# Mutating a nanobody against a CarD family regulator

The target was the CarD family transcriptional regulator from Neglectibacter timonensis.

Target sequence: MFQLGEHVMHPQQGVCKITDRITMDAREYYVLSPLSDHKLKLYIPILSSKKIGVRVLASEAELRSLYQEAEQADTPWIADRNARFRLYDESVQNGDLLEILKLSKMLHARRKEKLLTGRDKSFLDCVSRCTLSEFNFVCSGIS

Starting nanobody sequence: QVQLQESGGGLVQPGGSLRLSCAASGTNVEENDMGWYRQAPGKERELVASIKKLIEIKYAESVEGRFTISRDNVKNTLYLQMNSLKPEDTAMYYCRDMTTGSWGQGTQVTVSS

Predicted structure:
Amino acid sequence: MFQLGEHVMHPQQGVCKITDRITMDAREYYVLSPLSDHKLKLYIPILSSKKIGVRVLASEAELRSLYQEAEQADTPWIADRNARFRLYDESVQNGDLLEILKLSKMLHARRKEKLLTGRDKSFLDCVSRCTLSEFNFVCSGIS
Amino acid sequence: QVQLQESGGGLVQPGGSLRLSCAASGTNVEENDMGWYRQAPGKERELVASIKKLIEIKYAESVEGRFTISRDNVKNTLYLQMNSLKPEDTAMYYCRDMTTGSWGQGTQVTVSS
């Protein structure tokens, strides 16, 4: 159970602040305010929050360790489009930050060659913004 | 083929209410990410509200507390209840199946005295 004022990670919106806990239509919701977009309010059913992919923030030590591990990992291009897209979906749904960072590294290397599909670009843009949001908040003290 | 037909727009005075409906076919409003967008003259189309499969709801801050998105799974219809309407809410309102990317044709909402 998350607390009011707590910061959490949303898989599409990045770091969000929990600003309220309300009941609508006999369901309890967290109200989230994304740090990157103050024009939005998100209502997340509490009972489905984990399935939606809302999670606690990683610690600074965890983030620095995962970034270092991803930097050192071999990230060869995955040519099979279906295999690649499946990994995107699984990494986000499972909240597997290490895998997300490895996929981002793979995609950044390929982007210079202008060989990415629209789905590749969409994934990269989303996860890059979200991972940067988390790193900046946790490691740089930016709120 | 996904077909989305909006209705319920019109002329209303400030402070009034309207309920927009979006009748859907060829898609399942319960299973897909569904949303309402609006476009005022000279502006880009913007998200007003959305509801996802797991009942995750998103509102633009400018309408939060005044507008309510909902759906009727039996009628396969998406709704937008708009209360406390302001002149700034004047726009063409579009239903969107955000999973497929399909758009409705829109319904005009005009708020003026």
């Amino acid at each position: 159970m998350f607390q009011l004022g707590e910061h959490v990670m949303h898989p599409q919106q990045g770091v969000c602040k929990i600003t309220d806990r309300i009941t609508m239509d006999a369901r309890e919701y967290y109200v989230l305010s994304p740090l990157s977009d103050h024009k939005l309010k998100l209502y997340i059913p509490i009972l489905s929050s984990k399935k939606i992919g809302v999670r606690v923030l990683a610690s600074e030590a965890e983030l620095r360790s995962l970034y270092q591990e991803a930097e050192q990992a071999d990230t060869p291009w995955i040519a099979d489009r279906n295999a690649r897209f499946r990994l995107y979906d699984e990494s986000v749904q499972n909240g597997d930050l290490l895998e997300i960072l490895k996929l981002s590294k793979m995609l950044h290397a390929r982007r210079k060659e202008k060989l990415l599909t629209g789905r590749d670009k969409s994934f990269l843009d989303c996860v890059s913004r979200c991972t940067l949001s988390e790193f900046n908040f946790v490691c740089s003290g930016i709120s | 083929q996904v077909q989305l037909q909006e209705s319920g727009g019109g002329l209303v005075q400030p402070g009034g209410s309207l309920r927009l409906s979006c009748a859907a076919s060829g898609t399942n409003v319960e299973e897909n990410d569904m949303g309402w967008y609006r476009q005022a003259p000279g502006k880009e189309r913007e998200l007003v509200a959305s509801i996802k499969k797991l009942i995750e709801i998103k509102y633009a801050e400018s309408v939060e507390g005044r507008f309510t998105i909902s759906r009727d799974n039996v009628k396969n219809t998406l709704y937008l209840q708009m209360n406390s309407l302001k002149p700034e809410d004047t726009a063409m309102y579009y239903c969107r199946d955000m999973t497929t990317g399909s758009w409705g044709q829109g319904t005009q909402v005009t708020v003026s005295s």

All structures and binding effects described here were predicted by computation, and none was measured.

## Trial 1

The CDR2 double mutation K58->R/Y59->D was predicted to bind far worse than the starting nanobody, which remained the parent sequence. Originally, binder K58 lay against target L40 and L42, while binder Y59 made a backbone hydrogen bond with target K41 and leaned on target Y43. The variant could not be placed reliably, and this trial could not separate the two mutations.

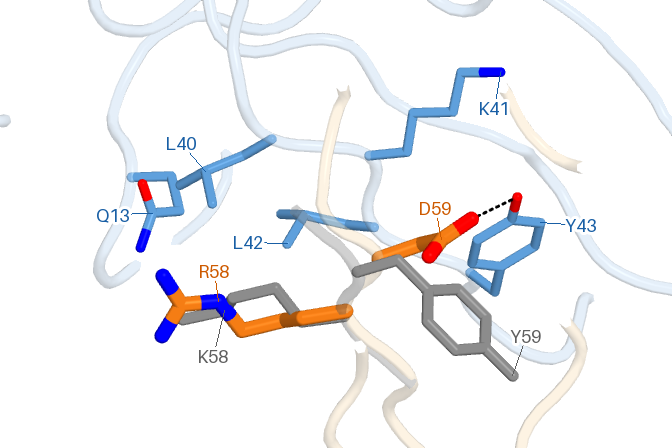
K58->R/Y59->D, with old side chains in gray, new ones in orange, and target Q13, L40, K41, L42 and Y43 in blue. Dashes in these pictures mark polar contacts in a single prediction; the description keeps to bonds found in a majority of the models.

## Trial 2

K58->L was predicted to bind better and entered the parent sequence. Leucine touched the same target residues as lysine had, L40 and L42. Both are hydrophobic, so an uncharged, nonpolar side chain probably suited them better.

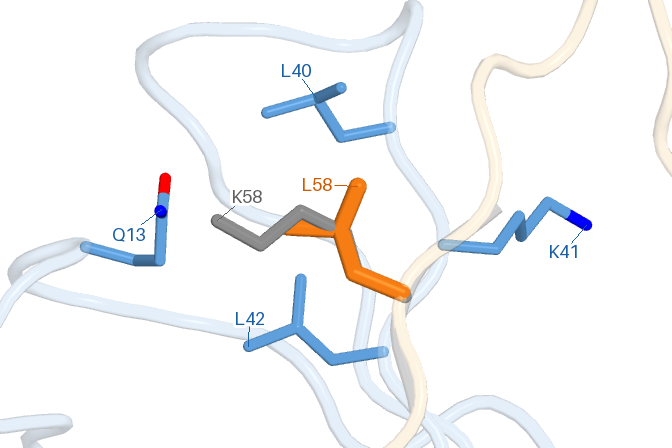
K58->L beside target Q13, L40, K41 and L42.

## Trial 3

With E56->T/Y59->D in CDR2, the nanobody was predicted to bind far worse, and the pair was dropped. Binder E56 had hydrogen-bonded to target H10 and rested against target I44 and I52. No dependable complex emerged. Y59->D, shared with trial 1, was a suspect, although the shorter threonine might also have fallen short of target H10.

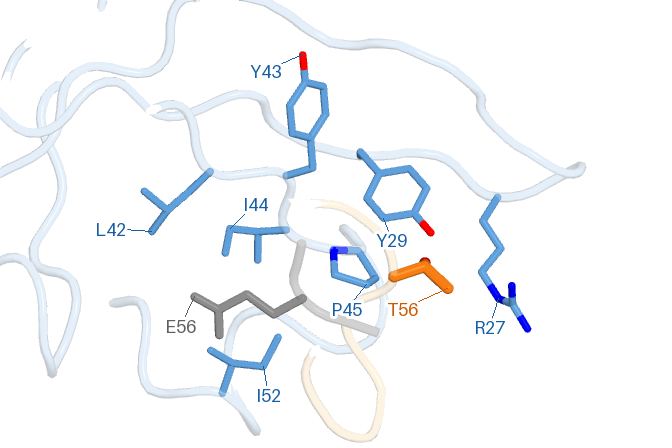
E56->T, laid onto the earlier design's pose, near target L42, Y43, I44 and I52.

## Trial 4

The CDR1 mutation D33->H left predicted binding about the same and was not kept. Neither residue made lasting contact with the target, which may explain why removing the negative charge mattered little. Elsewhere, binder I57 lost its packing against target Y43 at no evident cost.

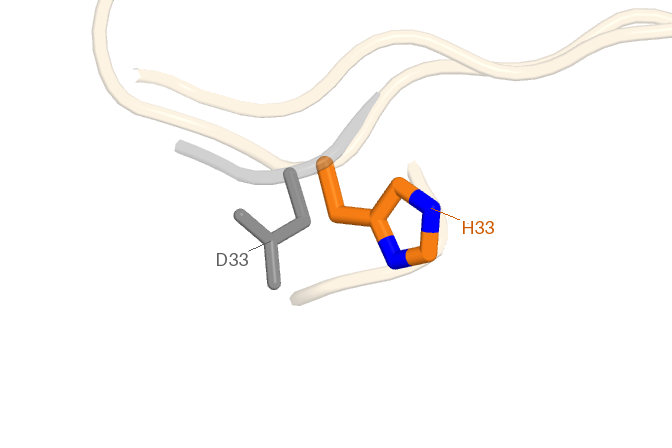
D33->H, with no target residue near enough to be drawn.

## Trial 5

L58->P was predicted to bind far worse and was discarded. Leucine had covered target L40 and L42, whereas the proline variant found no convincing position. Binder residues 57 and 59 paired through their backbones with a target strand, and a proline between them plausibly distorted that pairing.

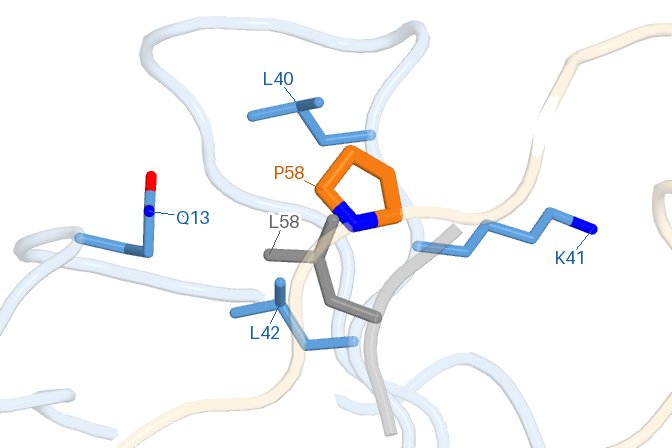
L58->P with target Q13, L40, K41 and L42.

## Trial 6

The CDR2 pair I57->V/L58->R was predicted to bind far worse, so the parent sequence stood. Binder I57 had met target Y43 through both packing and a backbone hydrogen bond, but the variant's placement was uncertain. Valine offers less surface, and arginine would bring charge back to target L40 and L42; either could have contributed.

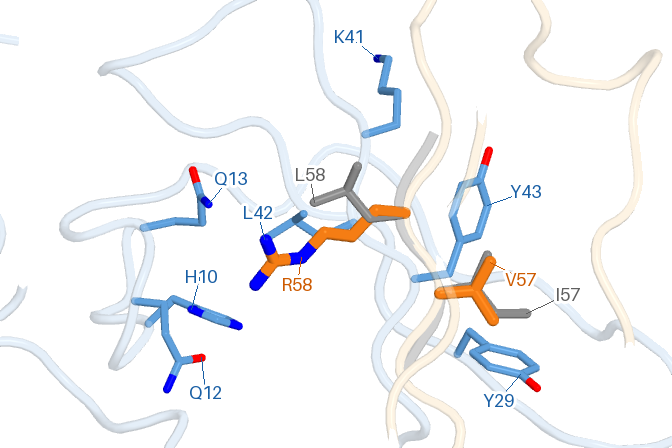
I57->V/L58->R among target H10, Y29, K41, L42 and Y43.

## Trial 7

On its own, Y59->D was predicted to bind far worse and was rejected. The parent's contacts with target K41 and Y43 gave way to an unresolved binding mode. Aspartate is short, charged and poorly suited to strands, so it may have undermined the backbone pairing. This mutation could have accounted for trials 1 and 3, leaving the effects of its partners unknown.

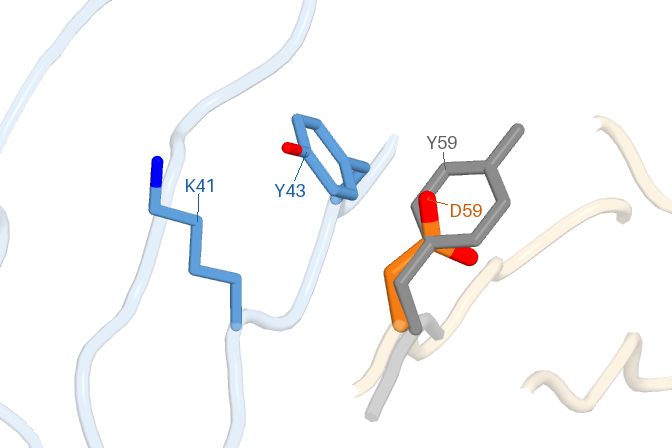
Y59->D next to target K41 and Y43.

## Trial 8

Y59->Q was predicted to bind about as well as the parent sequence, and tyrosine stayed. Glutamine preserved the backbone bond to target K41 and the packing against target Y43. Binder K52 also gained a hydrogen bond to target Q12, and binder E61 a contact with target K41, without net benefit. An aromatic ring thus seemed dispensable if a long, neutral side chain replaced it.

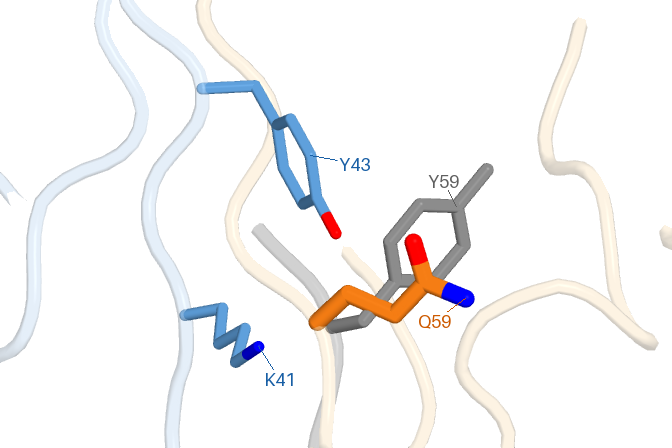
Y59->Q next to target K41 and Y43.

## Trial 9

Combining E56->Y/L58->W gave a nanobody predicted to bind far worse, and neither mutation was retained. There was no trustworthy arrangement to inspect. Tyrosine may have broken the bond to target H10, or tryptophan may have been too bulky beside target L40 and L42.

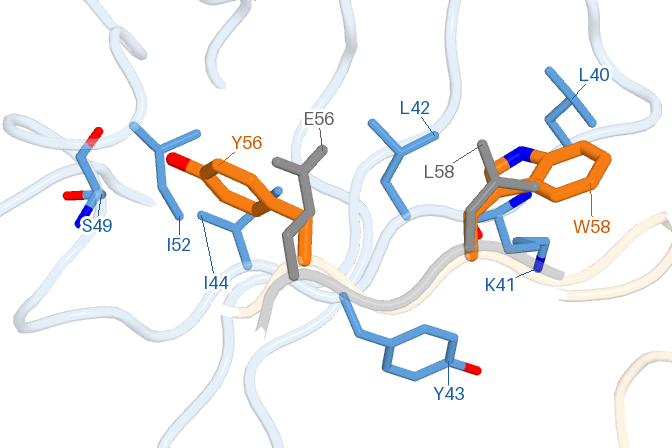
E56->Y/L58->W, laid onto the earlier design's pose, near target L40, L42, I44 and I52.

## Trial 10

I57->L/G101->E was predicted to bind better, and both mutations joined the parent sequence. Like isoleucine, binder L57 lay against target Y43 and bonded to its backbone. Binder position 101, in CDR3, had no persistent target contact before or after. Leucine's shape may have fitted better, but the contacts did not explain the gain, and neither mutation was tested alone.

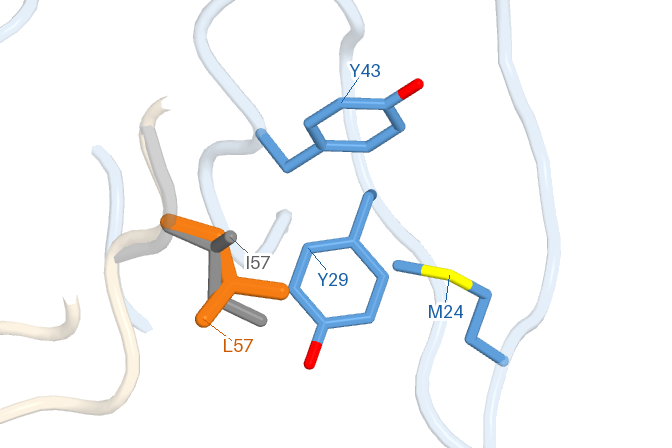
I57->L beside target M24, Y29 and Y43.

## Trial 11

Predicted binding was essentially unchanged by T100->S in CDR3, so threonine remained. Neither side chain engaged the target consistently, and the lost methyl group presumably had little role at the interface.

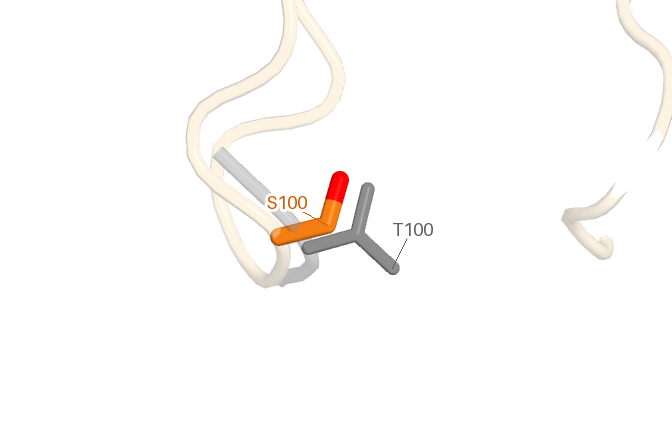
T100->S, with no target residue within drawing distance.

## Trial 12

The reversion L58->K was predicted to bind worse and was not adopted. Lysine still reached target L40 and L42, just as leucine had. Mirroring trial 2, this suggested that the patch preferred a hydrophobic partner, even when the residues in contact stayed the same.

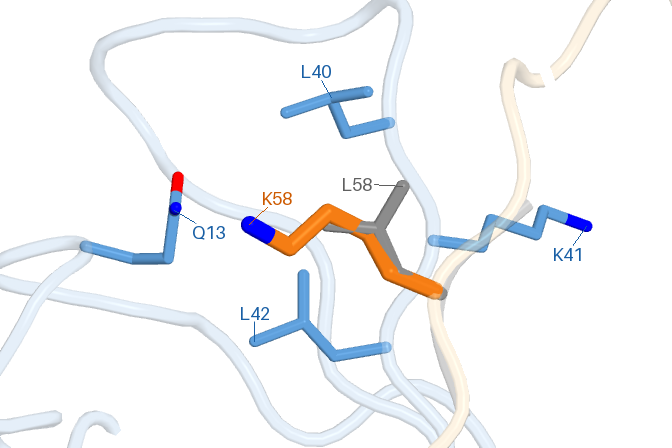
L58->K facing target Q13, L40, K41 and L42.

## Trial 13

The CDR2 variant I55->F/E56->V was predicted to bind worse and was set aside. In the parent sequence, binder I55 only grazed target R27, Y29, Y43 and P45, whereas phenylalanine settled against R27. Valine kept the contacts with target I44 and I52 but lost the hydrogen bond to target H10, and binder L58 slipped off target L40. These losses may have outweighed the new contact, though neither mutation was isolated.

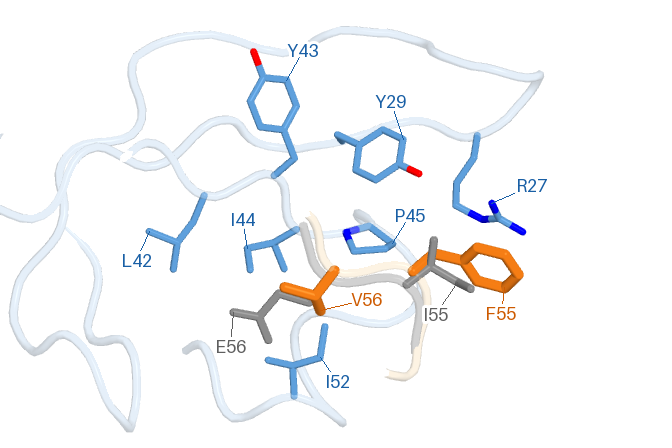
I55->F/E56->V among target R27, Y29, Y43, I44, P45 and I52.

## Trial 14

E56->L was predicted to bind far worse, and glutamate was retained. The variant had no well-defined docking position. Leucine could in principle cover target I44 and I52, but its side chain cannot hydrogen-bond to target H10, so glutamate's polar tip probably mattered. Why the valine-containing variant suffered less remained unclear.

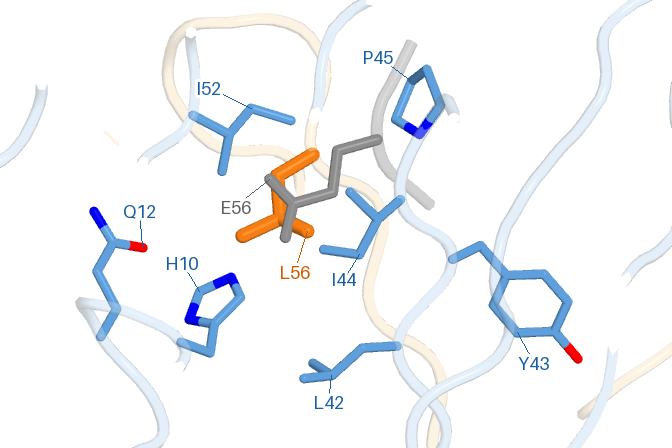
E56->L near target H10, Q12, I44 and I52.

## Trial 15

With I55->N, the nanobody was predicted to bind better and became the parent sequence. Isoleucine's glancing contacts were replaced by steady packing against target R27. A small polar amide may have suited the surroundings of that charged arginine, although no hydrogen bond to it was seen.

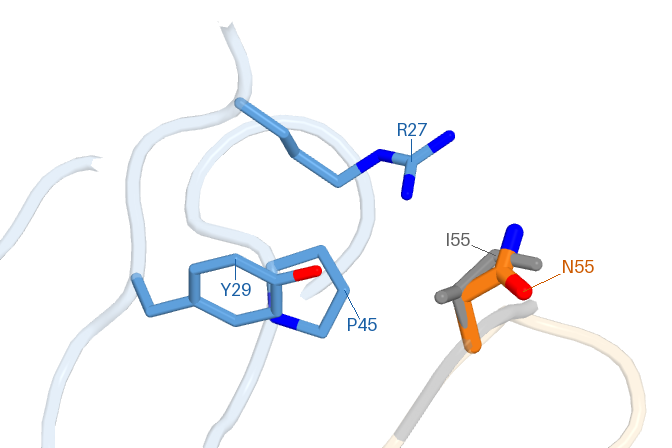
I55->N beside target R27, Y29 and P45.

## Trial 16

L58->I made no appreciable difference to predicted binding, and leucine stayed. Isoleucine held the contact with target L42 while losing that with target L40. A similarly sized hydrophobic residue therefore appeared sufficient.

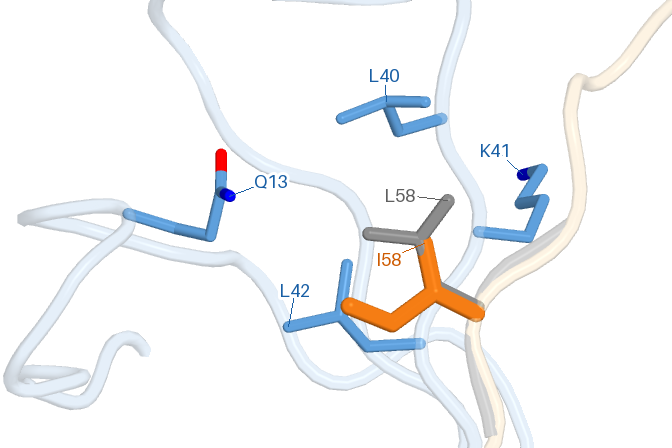
L58->I alongside target Q13, L40, K41 and L42.

## Trial 17

L57->F was predicted to bind worse and was not carried forward. Binder L57 by now touched target Y29 as well as Y43, and phenylalanine kept both contacts and the backbone bond. However, binder N55 lost its contact with target R27, suggesting that the larger ring disturbed the neighboring part of CDR2.

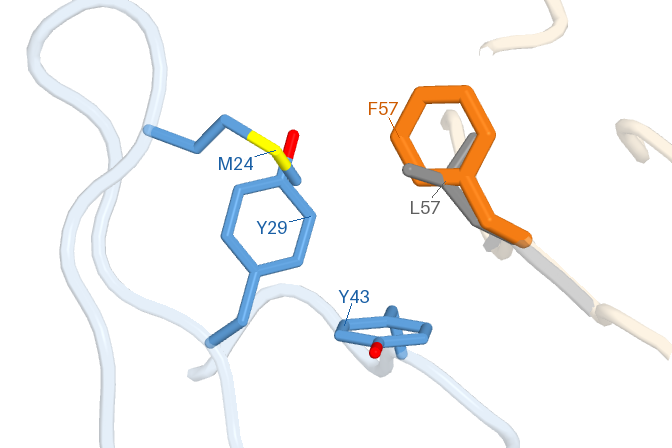
L57->F with target M24, Y29 and Y43.

## The final design

The best design came from trial 15 and carried I55->N/I57->L/K58->L/G101->E. It was predicted to bind far better than the starting nanobody.

Final sequence: QVQLQESGGGLVQPGGSLRLSCAASGTNVEENDMGWYRQAPGKERELVASIKKLNELLYAESVEGRFTISRDNVKNTLYLQMNSLKPEDTAMYYCRDMTTESWGQGTQVTVSS

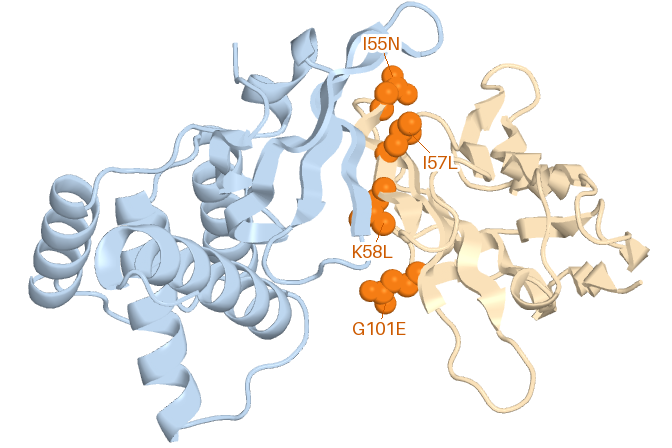
The whole final complex, with the target in pale blue, the binder in pale orange, and side chains that differ from the start as orange spheres.

## What this target wants from a binder

The predictions favored a CDR2 running along the edge of a target strand. In the confidently modelled final complex, backbone hydrogen bonds joined binder L57, Y59 and framework E61 to target Y43, K41 and K39, respectively. Binder L54 rested on the target's helical K51 and I52, while framework E64 touched target K41 and hydrogen-bonded to target Y43. Binder L54, E61 and E64 were never varied, so their preferences remained unknown.

Along the binder's CDR2, the predictions favored asparagine at 55 beside target R27, glutamate at 56 for target H10, and leucine or isoleucine at 58 over target L42. Leucine at 57 fared better than phenylalanine, though its gain over isoleucine could not be separated from G101->E. Position 59 accepted tyrosine or glutamine against target Y43.

The predictions argued against leucine at binder position 56, phenylalanine at 57, lysine or proline at 58, and aspartate at 59. Overall, they favored keeping the backbone pairing and the bond to target H10, with medium-sized hydrophobic side chains at binder positions 57 and 58.